# Tuning a minibinder against Pden_4677

The target is the PKHD-type hydroxylase Pden_4677 from *Paracoccus denitrificans*.

Target sequence: MLITIPDLLTPEEVAYMRQILEGTAWVDGRSTAGDQAGKVKRNLQVPVDSPEARELGNIVLRALGRSPVYSSAALPAHILPPMFNRYDEGMTFGAHVDGSIRVVPGTGQRIRTDVSTTVFLTPPEDYDGGELVMHDTYGQHSVKLPAGHAVVYPATSLHSVTPVTRGSRWASFFWAQSMVRDDWRRHMLYDLDMSIMRIRSMLPDDDPAVTGITAHYHNMIRHWAET

Starting binder: MSEVERMDEEFRRQLKELLEAGSPASDLVELFWRTQEALLNSDDPKSDYFLYQVIERMKNLFNSPEFKEYVKSR

The predicted pose of the binder on its target:
Amino acid sequence: MLITIPDLLTPEEVAYMRQILEGTAWVDGRSTAGDQAGKVKRNLQVPVDSPEARELGNIVLRALGRSPVYSSAALPAHILPPMFNRYDEGMTFGAHVDGSIRVVPGTGQRIRTDVSTTVFLTPPEDYDGGELVMHDTYGQHSVKLPAGHAVVYPATSLHSVTPVTRGSRWASFFWAQSMVRDDWRRHMLYDLDMSIMRIRSMLPDDDPAVTGITAHYHNMIRHWAET
Amino acid sequence: MSEVERMDEEFRRQLKELLEAGSPASDLVELFWRTQEALLNSDDPKSDYFLYQVIERMKNLFNSPEFKEYVKSR
């Protein structure tokens, strides 16, 4: 399931982040890809150890912390440090599935990648191509969002970035381990939470319908979550 | 017909009856809750599929213009 988050970053945050990114030492993005992904990856990344990656990553993490939509969509247990990429003209990322396990820098903890997130940092009118494409059995879904918007999708998804043919596409990308491993169960919990929000828009919070559906949501989380 | 298929069929029948009777929104939620709880406790491999169907029907109901009018009249 693919979920978009409008305005995860404010315009001021995007502008600041782009200013810092313009001054960074961009390196070959294949340094962070597995063997198969590296053979189809043509982009640039901010070095993961850099002060810029840490500072900008913290801005993204704070934005995630204030997003109820992200919390509901990802049900995050652990969020890996955000990374940053750039696709210039002719750059692309062929169809791939992301690496299944990553090691947290500094602690050595192994984290299962359940949820992938892309935060767009370039206005869509400033580049051509560069669409994030999800491939499923019966078709594809293409994503190109305004700067500051994010898309959240299962890390199990086969996906690609179409070639950039004009301008440059800048984004943050990262993974989370979810409390709910199963993509279908996580999607069901998100839809249930959205139904709670809908009924709360029509009924007071002490209405038995609201308290009942809210209690059910929490009991389903208790049933499926692993912390 | 499997037990979970029967649960789904019974859910759909009861939901129709409650809506036609003009039952309170809390009765509709209780039906959703009881059905989902029964499916959560089932060992049937298809239970997650039917649980998703129940959740999607609830989502479609709550987002319908007809339901907004339904709760205003209660």

Every structure and binding change here is a computational prediction, unconfirmed by measurement.

## Design 1

Q: Is the V29F+I55L variant predicted to be the better binder?

A: No, far worse, so the starting binder remains the parent sequence, the best so far. Binder V29 fits against target A209, G212 and I213, while F29 keeps only A209. L55 adds target H216 and M220, but the binder shifts. The ring may be too bulky, though neither swap is tested alone.

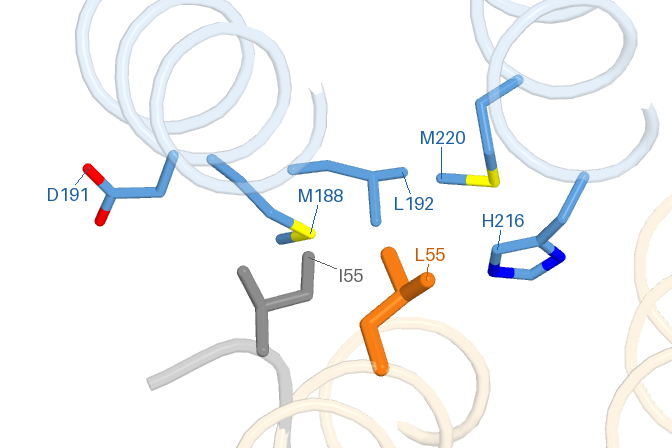
I55L, old side chain gray and new orange, with target residues including M188, H216 and M220 in blue. Throughout, dashed lines are the polar contacts of just the one model drawn; the description keeps to bonds found in a majority of the models.

## Design 2

Q: Would the binder bind better or worse after W33S+Y52V+K68L?

A: Neither: it is predicted to be similar, and the swaps are dropped. S33 still meets target H216, and L68 target M202. V52 loses target H187 but retains W184 and M188, perhaps preserving enough hydrophobic contact.

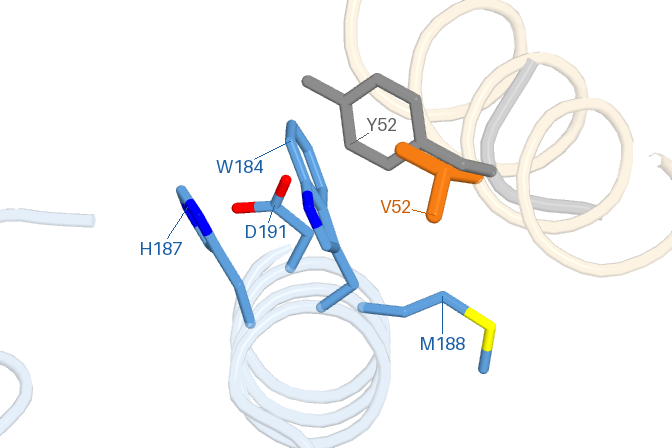
Y52V beside target W184, H187 and M188.

## Design 3

Q: Should I worry about S64W?

A: Yes, predicted binding falls sharply. Binder S64, in a loop, grazes target R198, while tryptophan finds no lasting partner. Binder S26 and V29 also lose contacts, so the damage may be indirect.

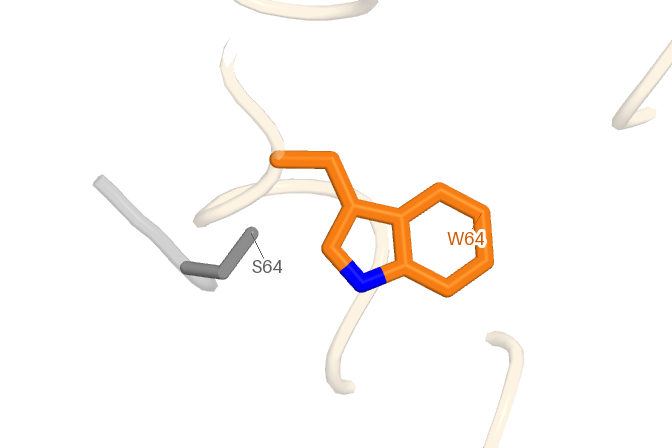
S64W, with the old binder overlaid on the new pose and no target residue close enough to draw.

## Design 4

Q: Is A25D+Y52T+K59Y beneficial, detrimental or neutral?

A: Detrimental, by prediction. D25 reaches target M202, but T52 loses target H187, and uncharged Y59 cannot keep lysine's salt bridge to target D191. That lost charge pair is one plausible cause.

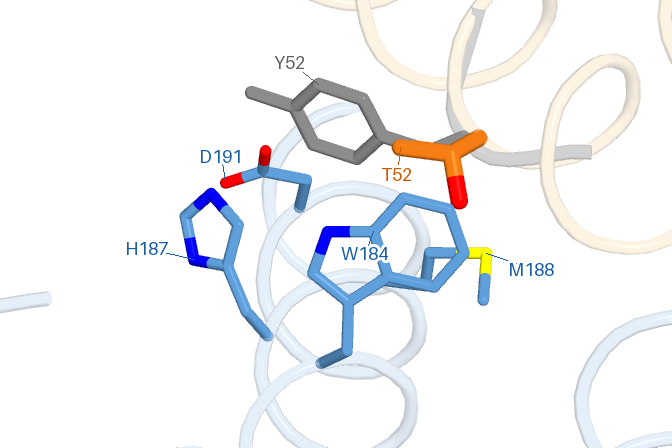
Y52T near target W184, H187, M188 and D191.

## Design 5

Q: Is A25Y+Y52I+M58Y expected to improve binding?

A: No, it is predicted worse. Y25 finds no stable partner, and I52 exchanges target H187 and M188 for W224. Y58 leaves target L192 and hydrogen-bonds to the I213 backbone. The binder repositions, possibly to fit a rigid ring where flexible methionine sat.

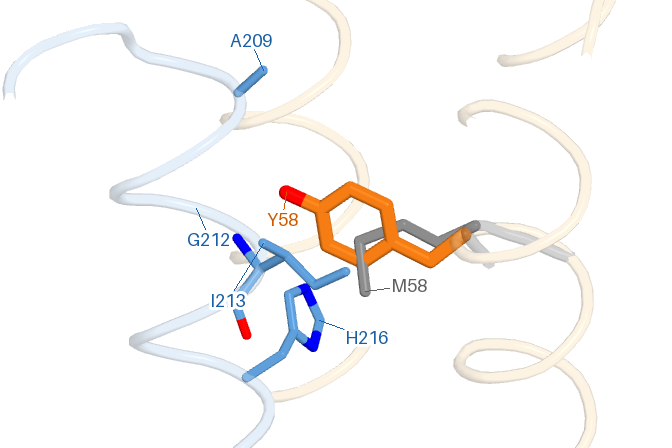
M58Y near target G212, I213 and H216, with the old binder overlaid on the new pose.

## Design 6

Q: Would L40I strengthen or weaken binding?

A: It is predicted to strengthen it, and joins the parent sequence. On binder helix 2, leucine touches target H223 and W224, whereas isoleucine touches M220 and H223. Both are hydrophobic, and this exchange does not clearly explain the gain.

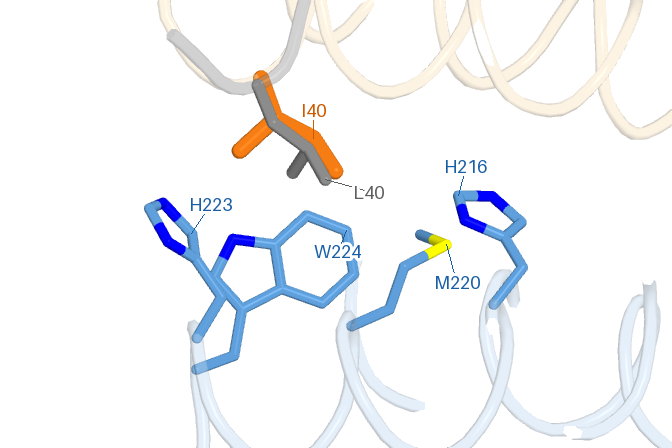
L40I beside target M220, H223 and W224.

## Design 7

Q: Is W33N+E37S+F62Q any cause for concern?

A: Yes, predicted binding is far worse, with no reliable placement of the binder. In the parent sequence, W33 covers target G212 and H216, E37 skims that histidine, and F62 lies against target S195 and I199. Replacing both aromatics with polar groups probably removes too much hydrophobic surface.

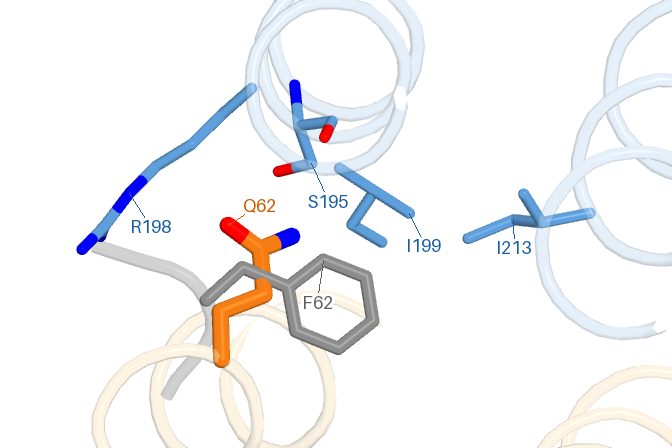
F62Q with target S195, R198, I199 and I213.

## Design 8

Q: Which label fits Y52K: beneficial, detrimental or neutral?

A: Detrimental, in the model. The tyrosine on binder helix 3 spans target W184, H187 and M188, while lysine keeps only M188. A charged, flexible chain seems a poor match for this largely nonpolar patch.

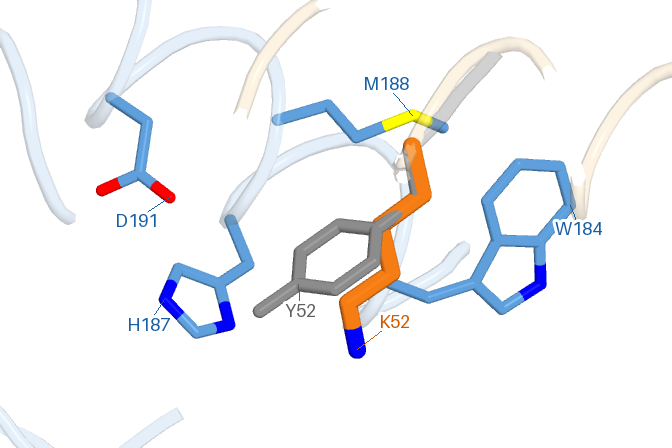
Y52K beside target W184, H187 and M188.

## Design 9

Q: Does N41Q make a better predicted binder?

A: No, a comparable one, and it is not kept. Binder N41 only brushes target H223 and glutamine makes no lasting contact, suggesting a peripheral position.

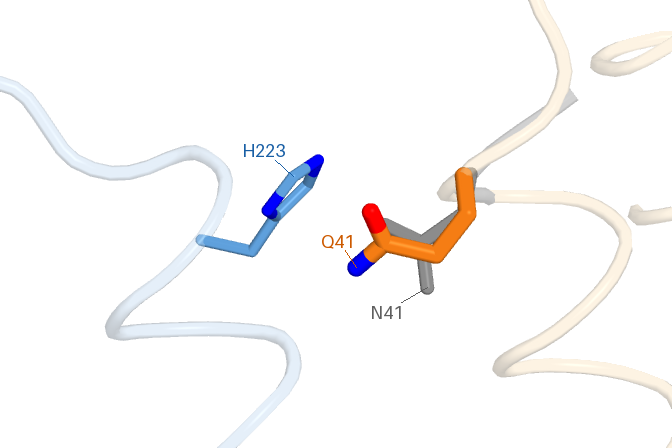
N41Q near target H223.

## Design 10

Q: Would binding be better or worse after N41K+D48E?

A: Better, by prediction, and both swaps enter the parent sequence. K41 has no steady partner, and E48 preserves aspartate's salt bridge to target R185. Elsewhere, binder V29, W33 and I40 gain target I199, I213 and W224 respectively, while S26 loses contacts. Repacking may explain the gain, but neither swap can take sole credit.

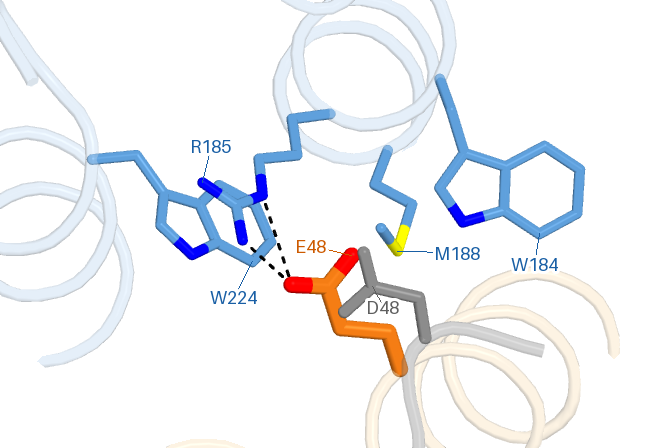
D48E with target W184, R185, M188 and W224.

## Design 11

Q: Should Y52K+M58S worry me?

A: Yes, computed binding is far worse. K52 keeps target W184 but loses M188, and short, polar S58 gives up methionine's contact with target I213. Both swaps plausibly thin the hydrophobic face of binder helix 3.

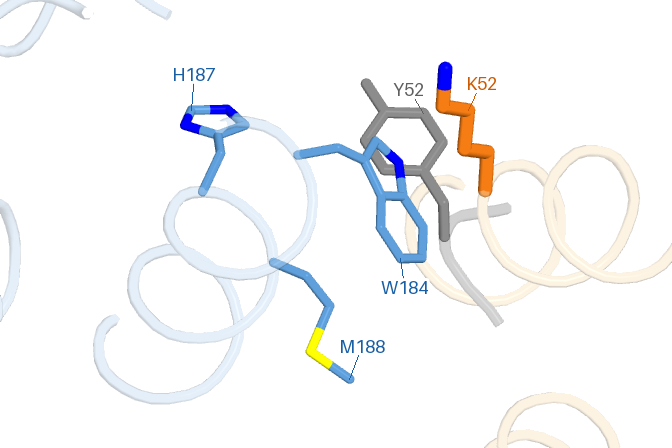
Y52K near target W184, H187 and M188.

## Design 12

Q: Does Q36S count as beneficial, detrimental or neutral?

A: Neutral, by prediction, so the parent sequence stands. Serine loses glutamine's packing against target H216 but still hydrogen-bonds to it, which may be enough here.

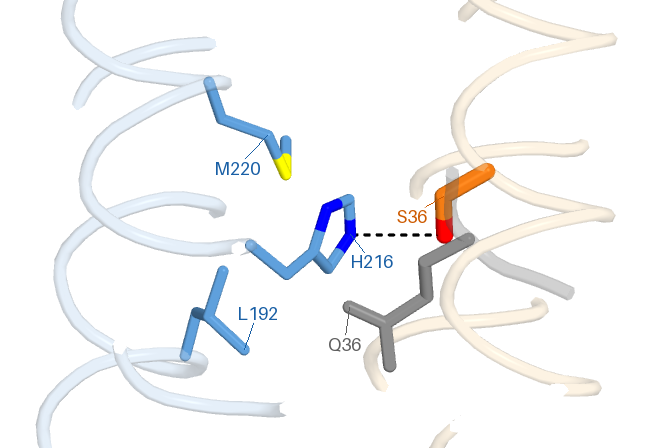
Q36S beside target L192, H216 and M220.

## Design 13

Q: Is the I40L variant predicted to bind better?

A: No, about equally, and I40 stays. Both side chains now touch target M220, H223 and W224. Isoleucine's advantage in design 6 apparently depends on the surrounding sequence.

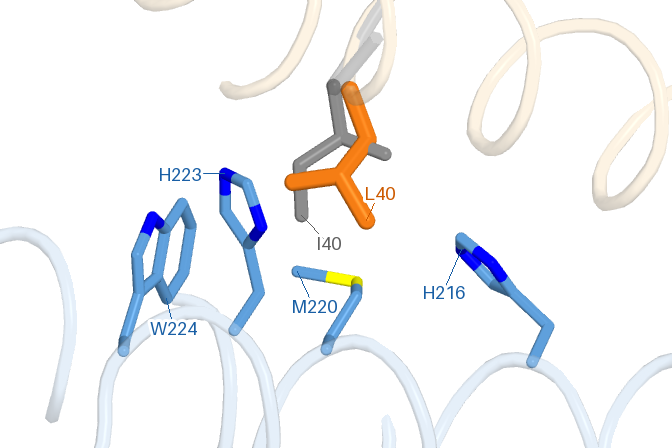
I40L against target M220, H223 and W224.

## Design 14

Q: Would S26K+E37H+E48F help or hurt binding?

A: It is predicted to hurt greatly, and no dependable complex emerges. Binder S26 and E37 make only glancing contacts beforehand, but E48 pairs with target R185. Phenylalanine cannot form that salt bridge, a likely contributor that is not tested separately.

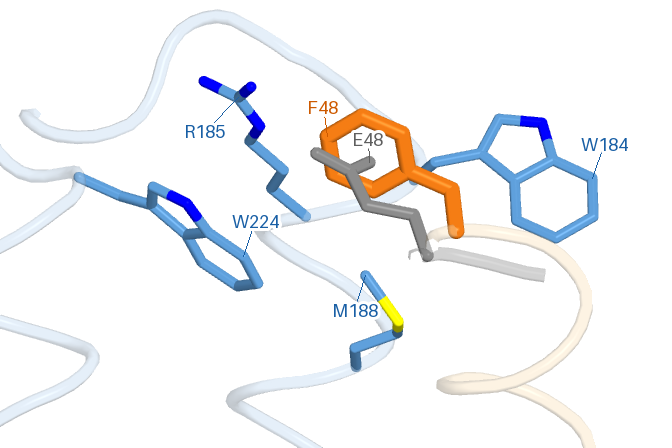
E48F with target W184, R185, M188 and W224.

## Design 15

Q: Is there reason to worry about S26V+W33A?

A: Yes, binding is predicted to worsen. V26 settles against target P208 and A209, but A33 keeps only target H216, losing G212 and I213. Losing the large ring may matter, although design 2 tolerates serine there in another background.

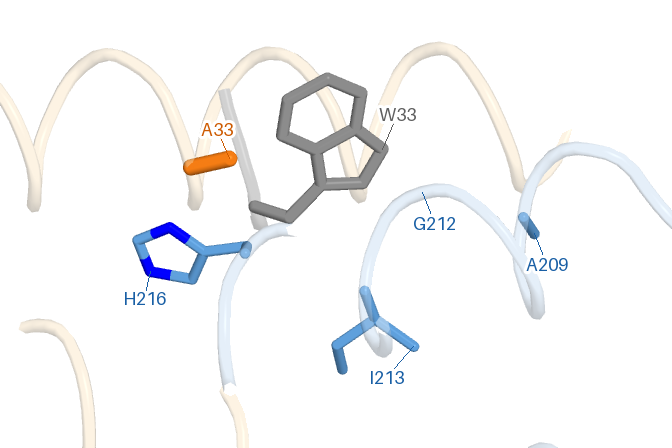
W33A near target G212, I213 and H216.

## Design 16

Q: Beneficial, detrimental or neutral: which is Q36S+I40F+R74Q?

A: Slightly beneficial, by prediction, and all three join the parent sequence. S36 keeps the hydrogen bond to target H216, and F40 adds that histidine to its contacts with target M220, H223 and W224. Binder position 74 has no steady contact either way. An aromatic plausibly suits this ring-rich patch, but I40F is not tested alone.

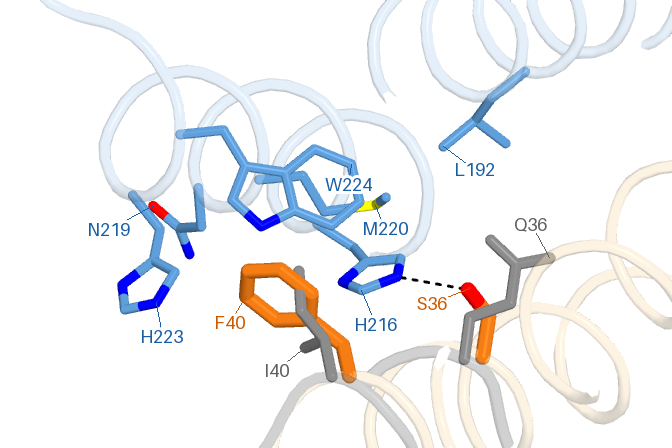
I40F and Q36S with target H216, M220, H223 and W224.

## Design 17

Q: Is E30R+E56K predicted to give a better binder?

A: No, a similar one, so neither swap is kept. Binder position 30 skims target A209 either way, and 56 has no lasting contact, probably leaving both charge reversals largely in solvent.

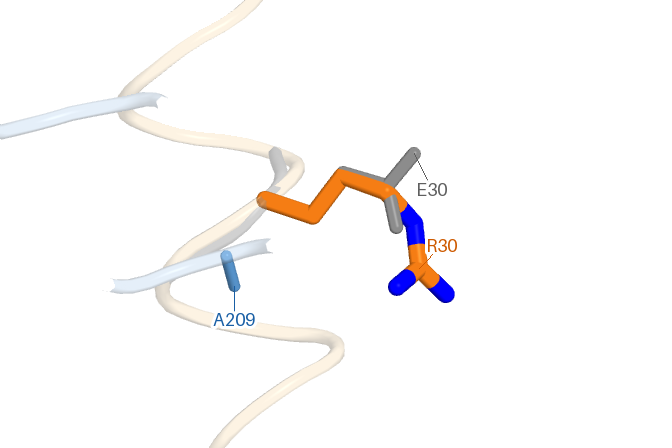
E30R near target A209.

## Design 18

Q: Would binding rise or fall after S36K+F50L+E66Y?

A: It is expected to fall, and the parent sequence stands. K36 touches target M220 but loses the hydrogen bond to H216, and the binder moves. Binder positions 50 and 66 have no steady target contact before or after, so lysine is the likeliest cause, though the others could affect the fold.

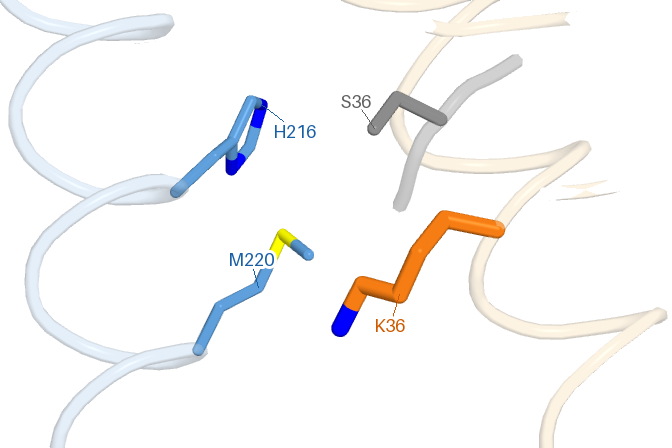
S36K beside target H216 and M220.

## What this target wants

The overall best is design 16, carrying Q36S+L40F+N41K+D48E+R74Q relative to the start. It is predicted to bind far better than the starting binder, with a confidently modelled interface.

Final binder: MSEVERMDEEFRRQLKELLEAGSPASDLVELFWRTSEALFKSDDPKSEYFLYQVIERMKNLFNSPEFKEYVKSQ

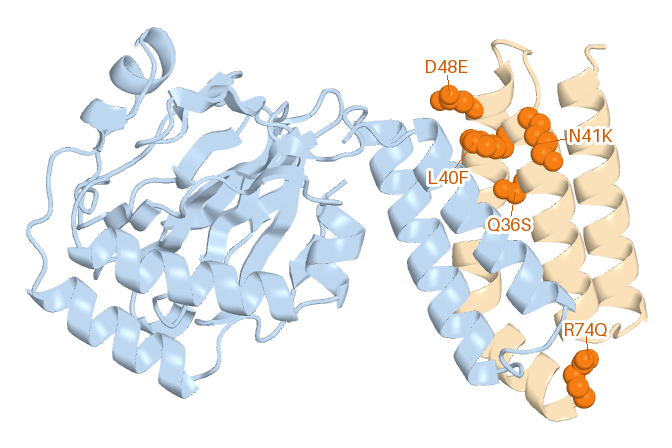
The final complex, with the target pale blue, the binder pale orange and side chains that differ from the start as orange spheres.

The predictions favor a broad hydrophobic face on binder helices 2 and 3. On helix 2, compact V29 meets target I199, A209 and I213, W33 covers target G212 and H216, and position 40 takes leucine, isoleucine or phenylalanine against target M220, H223 and W224. On helix 3, Y52 covers target W184, H187 and M188, while L51, I55, M58 and F62 extend the nonpolar strip across target M188, L192 and I199.

They also favor matched polar partners: an acid at binder position 48 for target R185, lysine at 59 for target D191, and serine or glutamine at 36 for target H216. Binder positions 30, 41, 56 and 74 appear tolerant.

The predictions argue most directly against the binder swaps Y52K and S64W. Combined swaps also suggest avoiding rings at 29 and 58, shrinking M58 to serine, making W33 and F62 polar together, and giving up either salt bridge or the hydrogen bond to target H216.